# Mutating a minibinder against a luciferase-like monooxygenase

The target was a luciferase-like monooxygenase family protein from Actinomycetota.

Target sequence: MRFSISIPQFDTGSFDGDGVRDYLARAEELGFAGGWTLEQTVGSSPIIAPLELLAYAAACTTRLRLGVAVLVASQHDPLQLAAAVTAVDRLSHGRLDVGVAPGGGPGISRRSAWTSRPSSHASPRDWI

Starting binder: HLTKKEKKAIINFLEFAHKLYMKMYKKQTKWLREEGDYYRAENSRQNIIAYKKGYKEAMKEVKA

Predicted structure:
């Protein structure tokens, strides 16, 4: 199936690891191609950080592609970011897709080189 | 163009996901209010409204 789903990124003061695991297992069982996360700027509703969540998702899945649309490069040290991306790629056995936007510059585009439809991941409409 | 099998799978997943997302949004809103973070709590509550709208639209498109 060519469609991907959004991965629940909620921080509720805790993390529902069993709920997220069961969600990803269901998506994989039904044949979805991938799961997507996003990174938000400071002040937005709280989310579990995307790469760390994808490391957890990698352990819960065997076939699902795992992606972030997109990381905001200005929020990361470049060497630390490269190391984290490499680690999640290893943990997922090559299933990681990462979009990166520069962030912060006037008129700078954040278009990523993603293979699936880029969209808001807060709404199920964007999953179709 | 969706096959009948694909429509069934997508509808099944949307119904399953709706329950989880609603639970998580409500829990997040409650937590942020308890922390006194009323600005982010209101944003989380508004996300519930947006999610419900997107769910209805997705179900309509898949069933069409």
């Amino acid at each position: 199936m060519r469609f991907s789903i959004s991965i629940p990124q909620f921080d509720t003061g805790s993390f529902d690891g069993d709920g997220v695991r069961d969600y990803l297992a269901r998506a994989e069982e039904l044949g979805f191609a991938g799961g997507w996360t996003l990174e938000q700027t400071v002040g937005s509703s709280p989310i579990i950080a995307p790469l760390e969540l994808l490391a957890y998702a990698a352990a819960c899945t065997t076939r699902l592609r795992l992606g972030v649309a997109v990381l905001v490069a200005s929020q990361h040290d470049p060497l630390q970011l490269a190391a984290a991306v490499t680690a999640v790629d290893r943990l997922s056995h090559g299933r990681l897709d990462v979009g990166v936007a520069p962030g912060g510059g006037p008129g700078i585009s954040r278009r990523s080189a993603w293979t699936s439809r880029p969209s808001s991941h807060a709404s199920p409409r964007d999953w179709i | 163009h969706l096959t009948k099998k694909e429509k069934k799978a997508i509808i099944n997943f949307l119904e399953f996901a709706h329950k989880l997302y609603m639970k998580m949004y409500k829990k997040q809103t409650k937590w942020l209010r308890e922390e006194g973070d009323y600005y982010r709590a209101e944003n989380s509550r508004q996300n519930i409204i947006a999610y419900k709208k997107g769910y209805k639209e997705a179900m309509k498109e898949v069933k069409a």

Every structure and binding outcome here came from computation rather than experiment.

## 1. F16E+M24D

The prediction for F16E+M24D was that it hurt binding. In the binder's first helix, F16 had rested against target D22, Y23 and R26, and M24 against target P8, F10 and D16. E16 formed a salt bridge with R26, D24 kept only F10, and the binder adopted a different pose. One ion pair probably could not repay the lost nonpolar packing. The starting design remained the baseline.

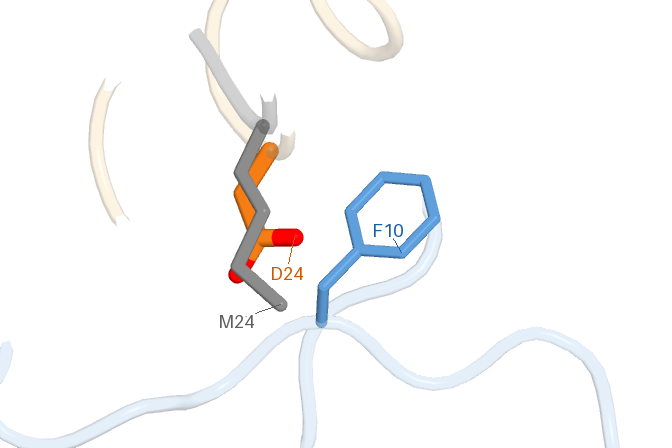
M24D beside target F10, with the old binder laid onto the new pose (old side chain gray, new one orange, target residues blue). Throughout, dashed lines are the polar contacts of just the one model drawn; the text goes by what most predictions agree on, which may be fewer bonds.

## 2. E57L

The E57L change seemed to do nothing to predicted binding. E57, in the binder's second helix, had made a salt bridge with target R125, whereas leucine found no steady partner. Binder N47 gained a hydrogen bond to target S45, so the bridge was perhaps either compensated or worth little. The mutation was not kept.

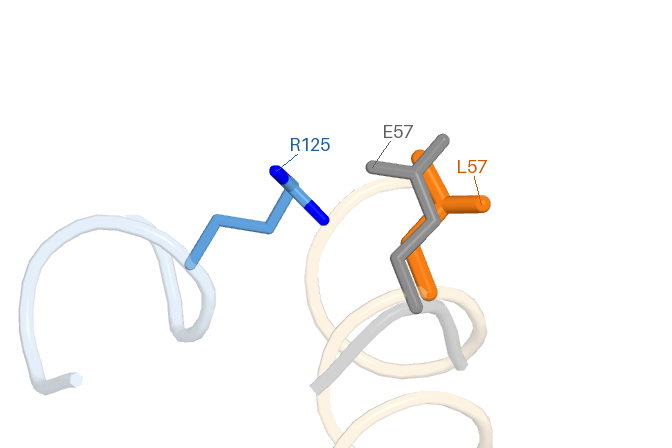
E57L beside target R125.

## 3. N12V+F13M

Once N12V+F13M was made, the modelled interaction was strengthened, and this mutant became the baseline. In the first helix, V12 replaced a hydrogen bond to target R26 with packing and still touched target L30. M13 met the same target residues as the phenylalanine had: I5, Y23, R26, A27, L30, F32 and W127. Further along, binder Y21 moved a hydrogen bond from the backbone of target S6 to that of I7.

Flexible methionine may have fitted the largely hydrophobic pocket more comfortably, and valine may have suited its rim, but neither mutation was tested alone.

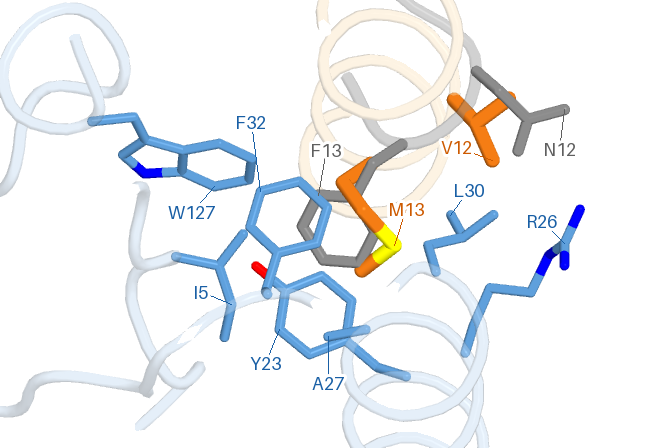
N12V+F13M among target I5, Y23, R26, A27, L30, F32 and W127.

## 4. Y21I

With Y21I, the binder was expected to bind much as before. Y21, midway along the first helix, had hydrogen-bonded to target S6 and the I7 backbone. Isoleucine lost both bonds but stayed against target P8 and F10, suggesting that nonpolar contact mattered more here than the hydroxyl. The baseline kept its tyrosine.

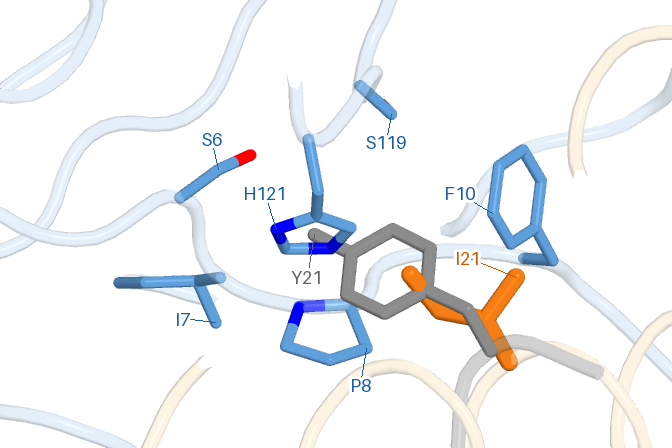
Y21I near target S6, I7, P8 and F10.

## 5. M13R+S44T

M13R+S44T was classed as strongly reducing predicted affinity and was dropped. The mutant could not be placed reliably on the target, so its contacts were unknown. Binder M13 had occupied the hydrophobic pocket, while binder S44, in the second helix, had only grazed target S45. The cost of burying a charged arginine was the likelier cause, although the pair did not isolate it.

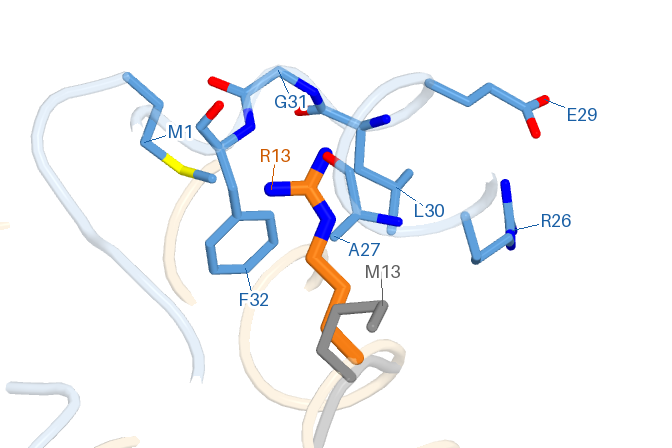
M13R laid onto the earlier design's pose, near target R26, A27, L30 and F32.

## 6. F16M+A17Y

The computed verdict on F16M+A17Y was that it hardly mattered for binding, and the baseline stood. M16 kept target Y23 and R26 but lost D22. Binder A17 had touched target Y23 and W127, while the much larger tyrosine reached S6, P8, F10 and Y23. The pose shifted, and binder M13 and L14 both left W127, so gains and losses may have cancelled.

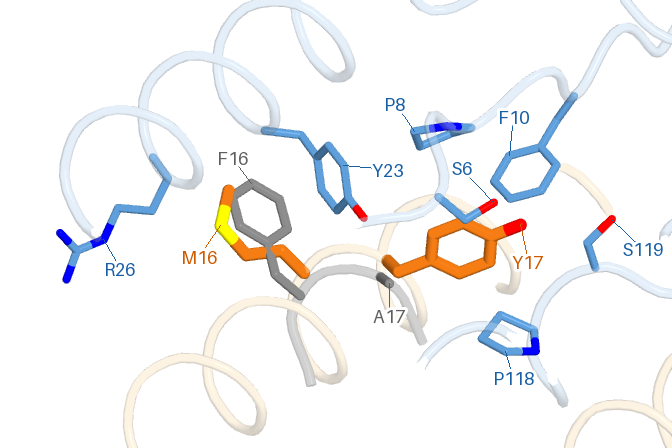
F16M+A17Y with target S6, P8, F10, Y23 and R26.

## 7. W31T

The W31T change seemed to hurt predicted binding badly and was discarded. Late in the first helix, W31 had lain across target loop residues D11, T12, G13 and P46. Threonine held none of them, the pose moved, and binder A17, L20 and Y21 each lost a contact. The broad indole ring probably anchored this end of the helix by spanning two loops, which a short side chain could not do.

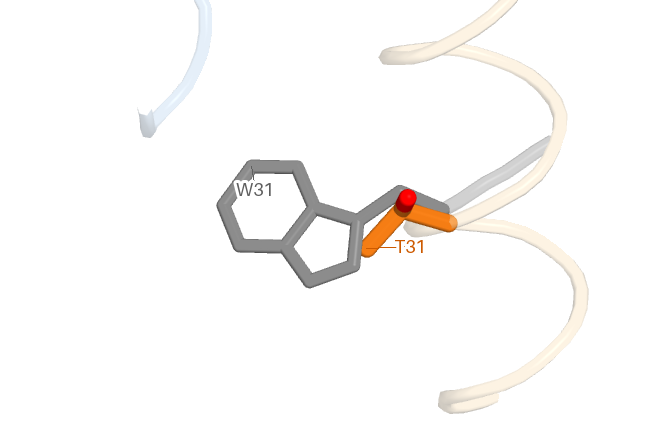
W31T with the old binder laid onto the new pose and no target residue close enough to draw.

## 8. Y21M+Q28F

Once Y21M+Q28F was introduced, the predicted interaction was severely undermined, and neither mutation was kept. Binder Q28 had hydrogen-bonded to the backbones of target D11 and P46. Phenylalanine, unable to make those bonds, leaned on target F10 and T12. M21 retained only F10, and binder positions 20, 21 and 24 all lost target P8. Since Y21I had been tolerated, suspicion fell on Q28F, but isoleucine had preserved the P8 contact, so Y21M could also have contributed.

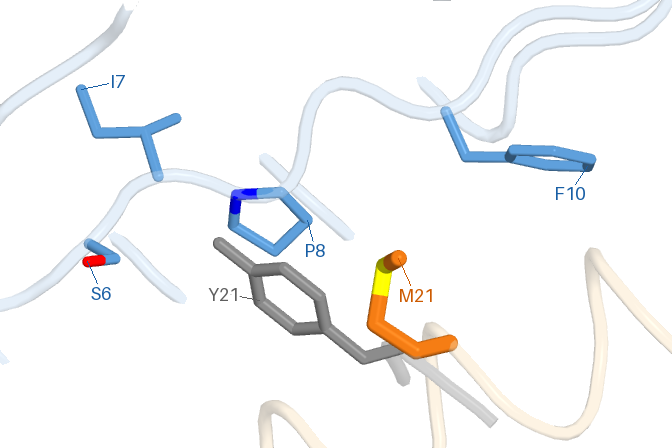
Y21M near target S6, I7, P8 and F10.

## 9. M13W

With M13W, the binder was predicted to bind far less avidly, so methionine stayed. Tryptophan reached the same pocket residues except target W127, but the pose shifted, separating binder L14 from W127 and binder A9 from target F32. Hydrophobicity alone seemed insufficient: the pocket had accommodated phenylalanine and methionine, and the larger indole probably crowded it.

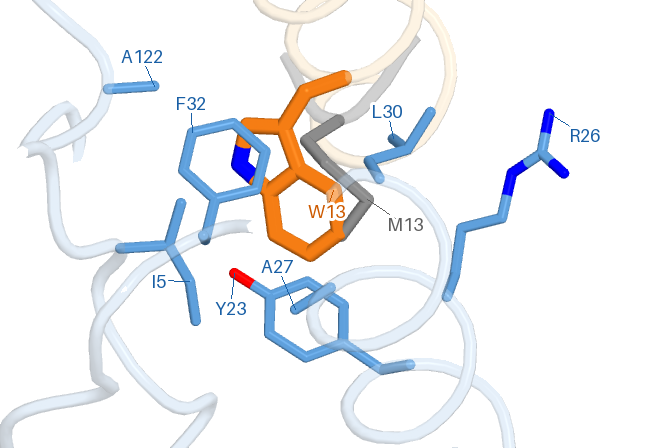
M13W among target I5, Y23, R26, A27, L30 and F32.

## 10. N43S

N43S was classed as neutral for predicted affinity and was not adopted. In the second helix, both asparagine and serine hydrogen-bonded to target S45. The smaller polar side chain apparently served this loop equally well.

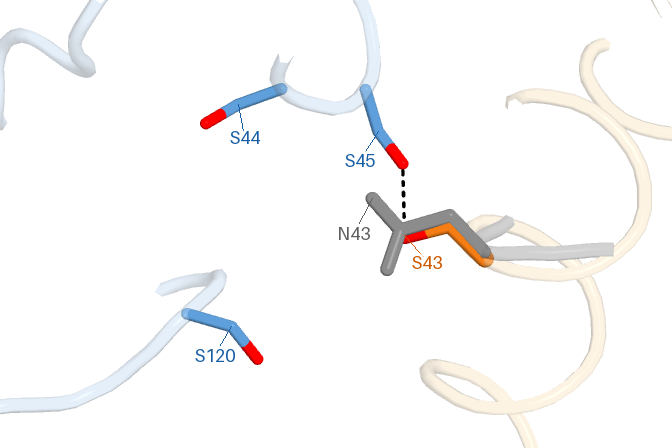
N43S beside target S44, S45 and S120.

## 11. Y21F

The prediction for Y21F was that it made little difference to binding, leaving the baseline unchanged. Removing the hydroxyl cost the hydrogen bonds to target S6 and I7, but the ring nestled against target S6, P8, F10, Y23 and A122. As with isoleucine, covering P8 and F10 appeared to be enough.

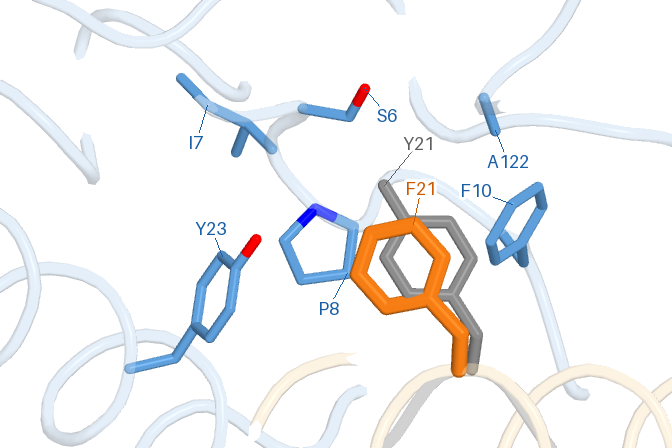
Y21F with target S6, I7, P8, F10, Y23 and A122.

## 12. V12W+N43S

The V12W+N43S change seemed to hurt computed binding and was set aside. S43 still bonded to target S45, and N43S alone had been neutral, which pointed to V12W. Yet tryptophan touched target R26 and L30 just as valine had. Binder A9 lost target F32, but that had also happened harmlessly with Y21F. The contacts did not explain the decline, though excess bulk at the pocket rim was one possibility.

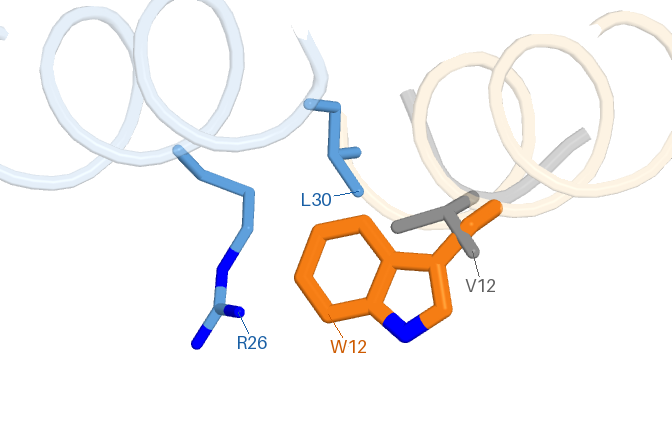
V12W against target R26 and L30.

## 13. Y39H+Y51L

Once Y39H+Y51L was made, the modelled interaction stayed at about the baseline's strength, and the pair was not retained. In the second helix, Y39 had only brushed target G43, while Y51 had rested on target P124. Neither replacement made a lasting contact, and binder E57 and A58 lost target R125 and P124, respectively. These second-helix contacts therefore seemed to contribute little.

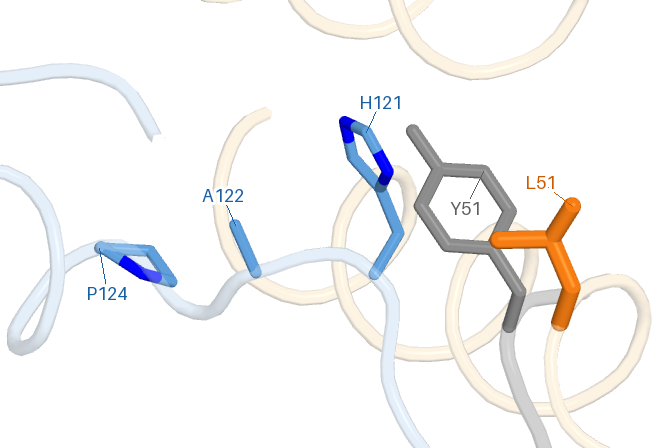
Y51L near target H121, A122 and P124.

## 14. E57A

With E57A, the binder was expected to hold the target about as well as before, and the baseline stayed. Alanine removed the salt bridge to target R125 and offered nothing in return. Together with E57L, this suggested a dispensable ion pair, as is common where water competes for the charges.

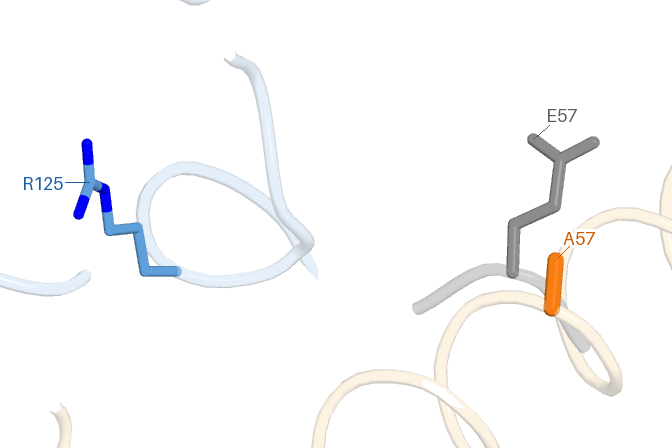
E57A beside target R125.

## 15. M24E+W31R

M24E+W31R was classed as lowering predicted affinity and was dropped. Binder M24 had touched target P8. E24 instead met target F10 and hydrogen-bonded to T12 and S14, but sat near the like charge of target D16. R31 replaced tryptophan's broad loop coverage with a hydrogen bond to the T12 backbone. The new polar bonds apparently did not offset the lost packing and possible repulsion, though each mutation's share was unresolved.

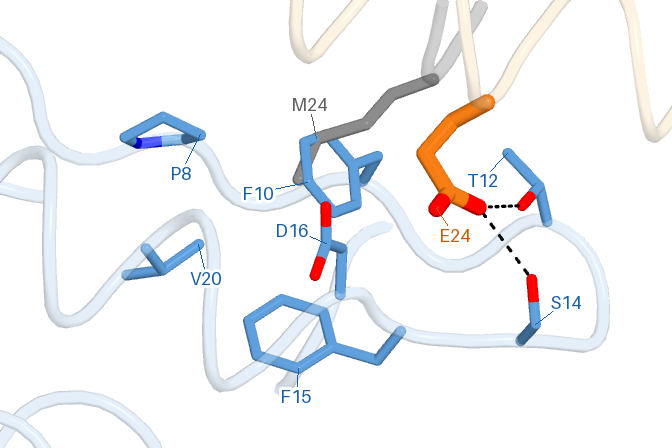
M24E near target P8, F10, T12, S14 and D16.

## 16. N43H

The computed verdict on N43H was that binding scarcely changed, so asparagine remained. Histidine gave up the hydrogen bond to target S45 and lay against target S44 instead. Alongside N43S, this suggested a permissive position that did not depend on that bond.

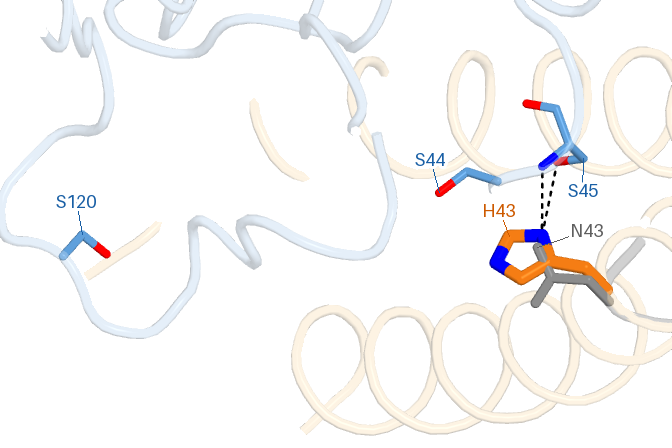
N43H beside target S44, S45 and S120.

## 17. L20Y

The L20Y change seemed to help predicted binding and joined the baseline. In the middle of the first helix, tyrosine preserved leucine's contacts with target P8, G19 and Y23 and added a hydrogen bond to target D16. It plausibly suited a nonpolar patch with an acidic edge, the ring covering the patch while the hydroxyl reached the aspartate. Other adjustments may have mattered too: binder Y21 and N43 gained bonds to the backbones of target S6 and S45, respectively, while binder M13 lost target I5.

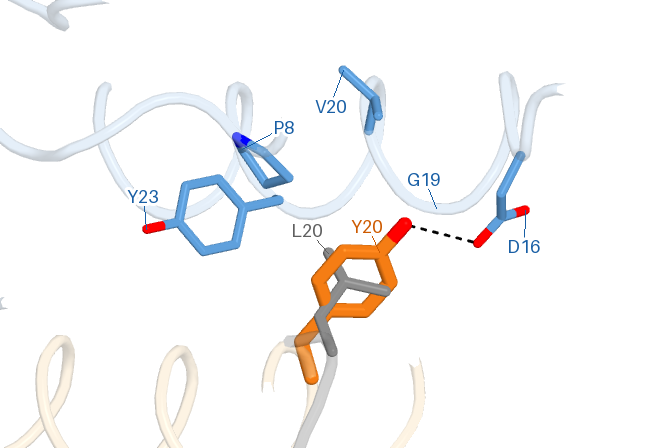
L20Y among target P8, D16, G19, V20 and Y23.

## 18. M24E+N47D

Once M24E+N47D was added, the predicted interaction was about as strong as in the new baseline, and the pair was not kept. E24 touched target F10, as methionine had, but brought negative charge close to target D16. In the second helix, D47 kept asparagine's hydrogen bond to target S45, lost target H121 and gained a salt bridge with target R117. The bridge may have balanced the repulsion, or both effects may have been small.

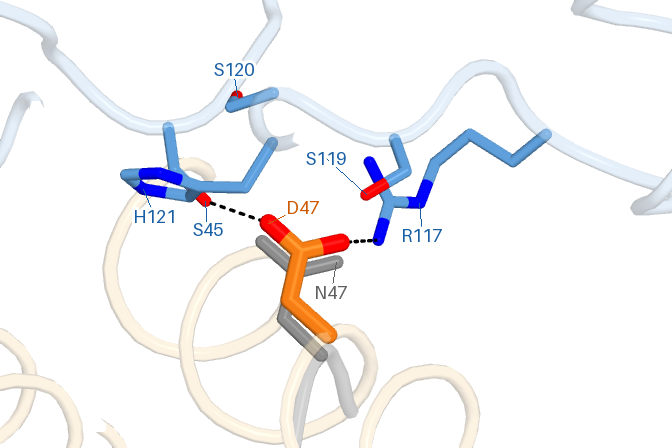
N47D near target S45, R117 and H121.

## The resulting design

The best design carried N12V+F13M+L20Y. It was predicted to bind far better than the start, with a confidently modelled interface.

Final sequence: HLTKKEKKAIIVMLEFAHKYYMKMYKKQTKWLREEGDYYRAENSRQNIIAYKKGYKEAMKEVKA

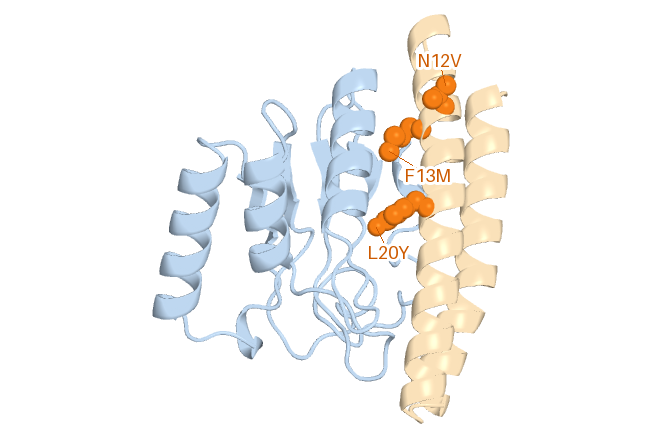
The whole final complex, with the target pale blue, the binder pale orange and the side chains changed by N12V+F13M+L20Y as orange spheres.

## What this target wants from a binder

The predictions favored an interface carried by the binder's first helix. At one end, they preferred methionine at 13, in the pocket lined by target Y23, A27, L30, F32 and W127, paired with valine at 12. In the middle, they favored tyrosine at 20, reaching target D16, and accepted tyrosine, phenylalanine or isoleucine at 21 over target P8 and F10. At the other end, they favored keeping binder W31 across the target loops and probably binder Q28 for its bonds to their backbones. Second-helix positions 39, 43, 51 and 57 tolerated change without benefiting from it.

The predictions argued against tryptophan at 13, and probably at 12, and against shrinking W31 to threonine. Less certainly, because the evidence came from paired mutations, they disfavored arginine at 13 or 31, phenylalanine at 28 alongside methionine at 21, and acidic residues at 16 and 24 together.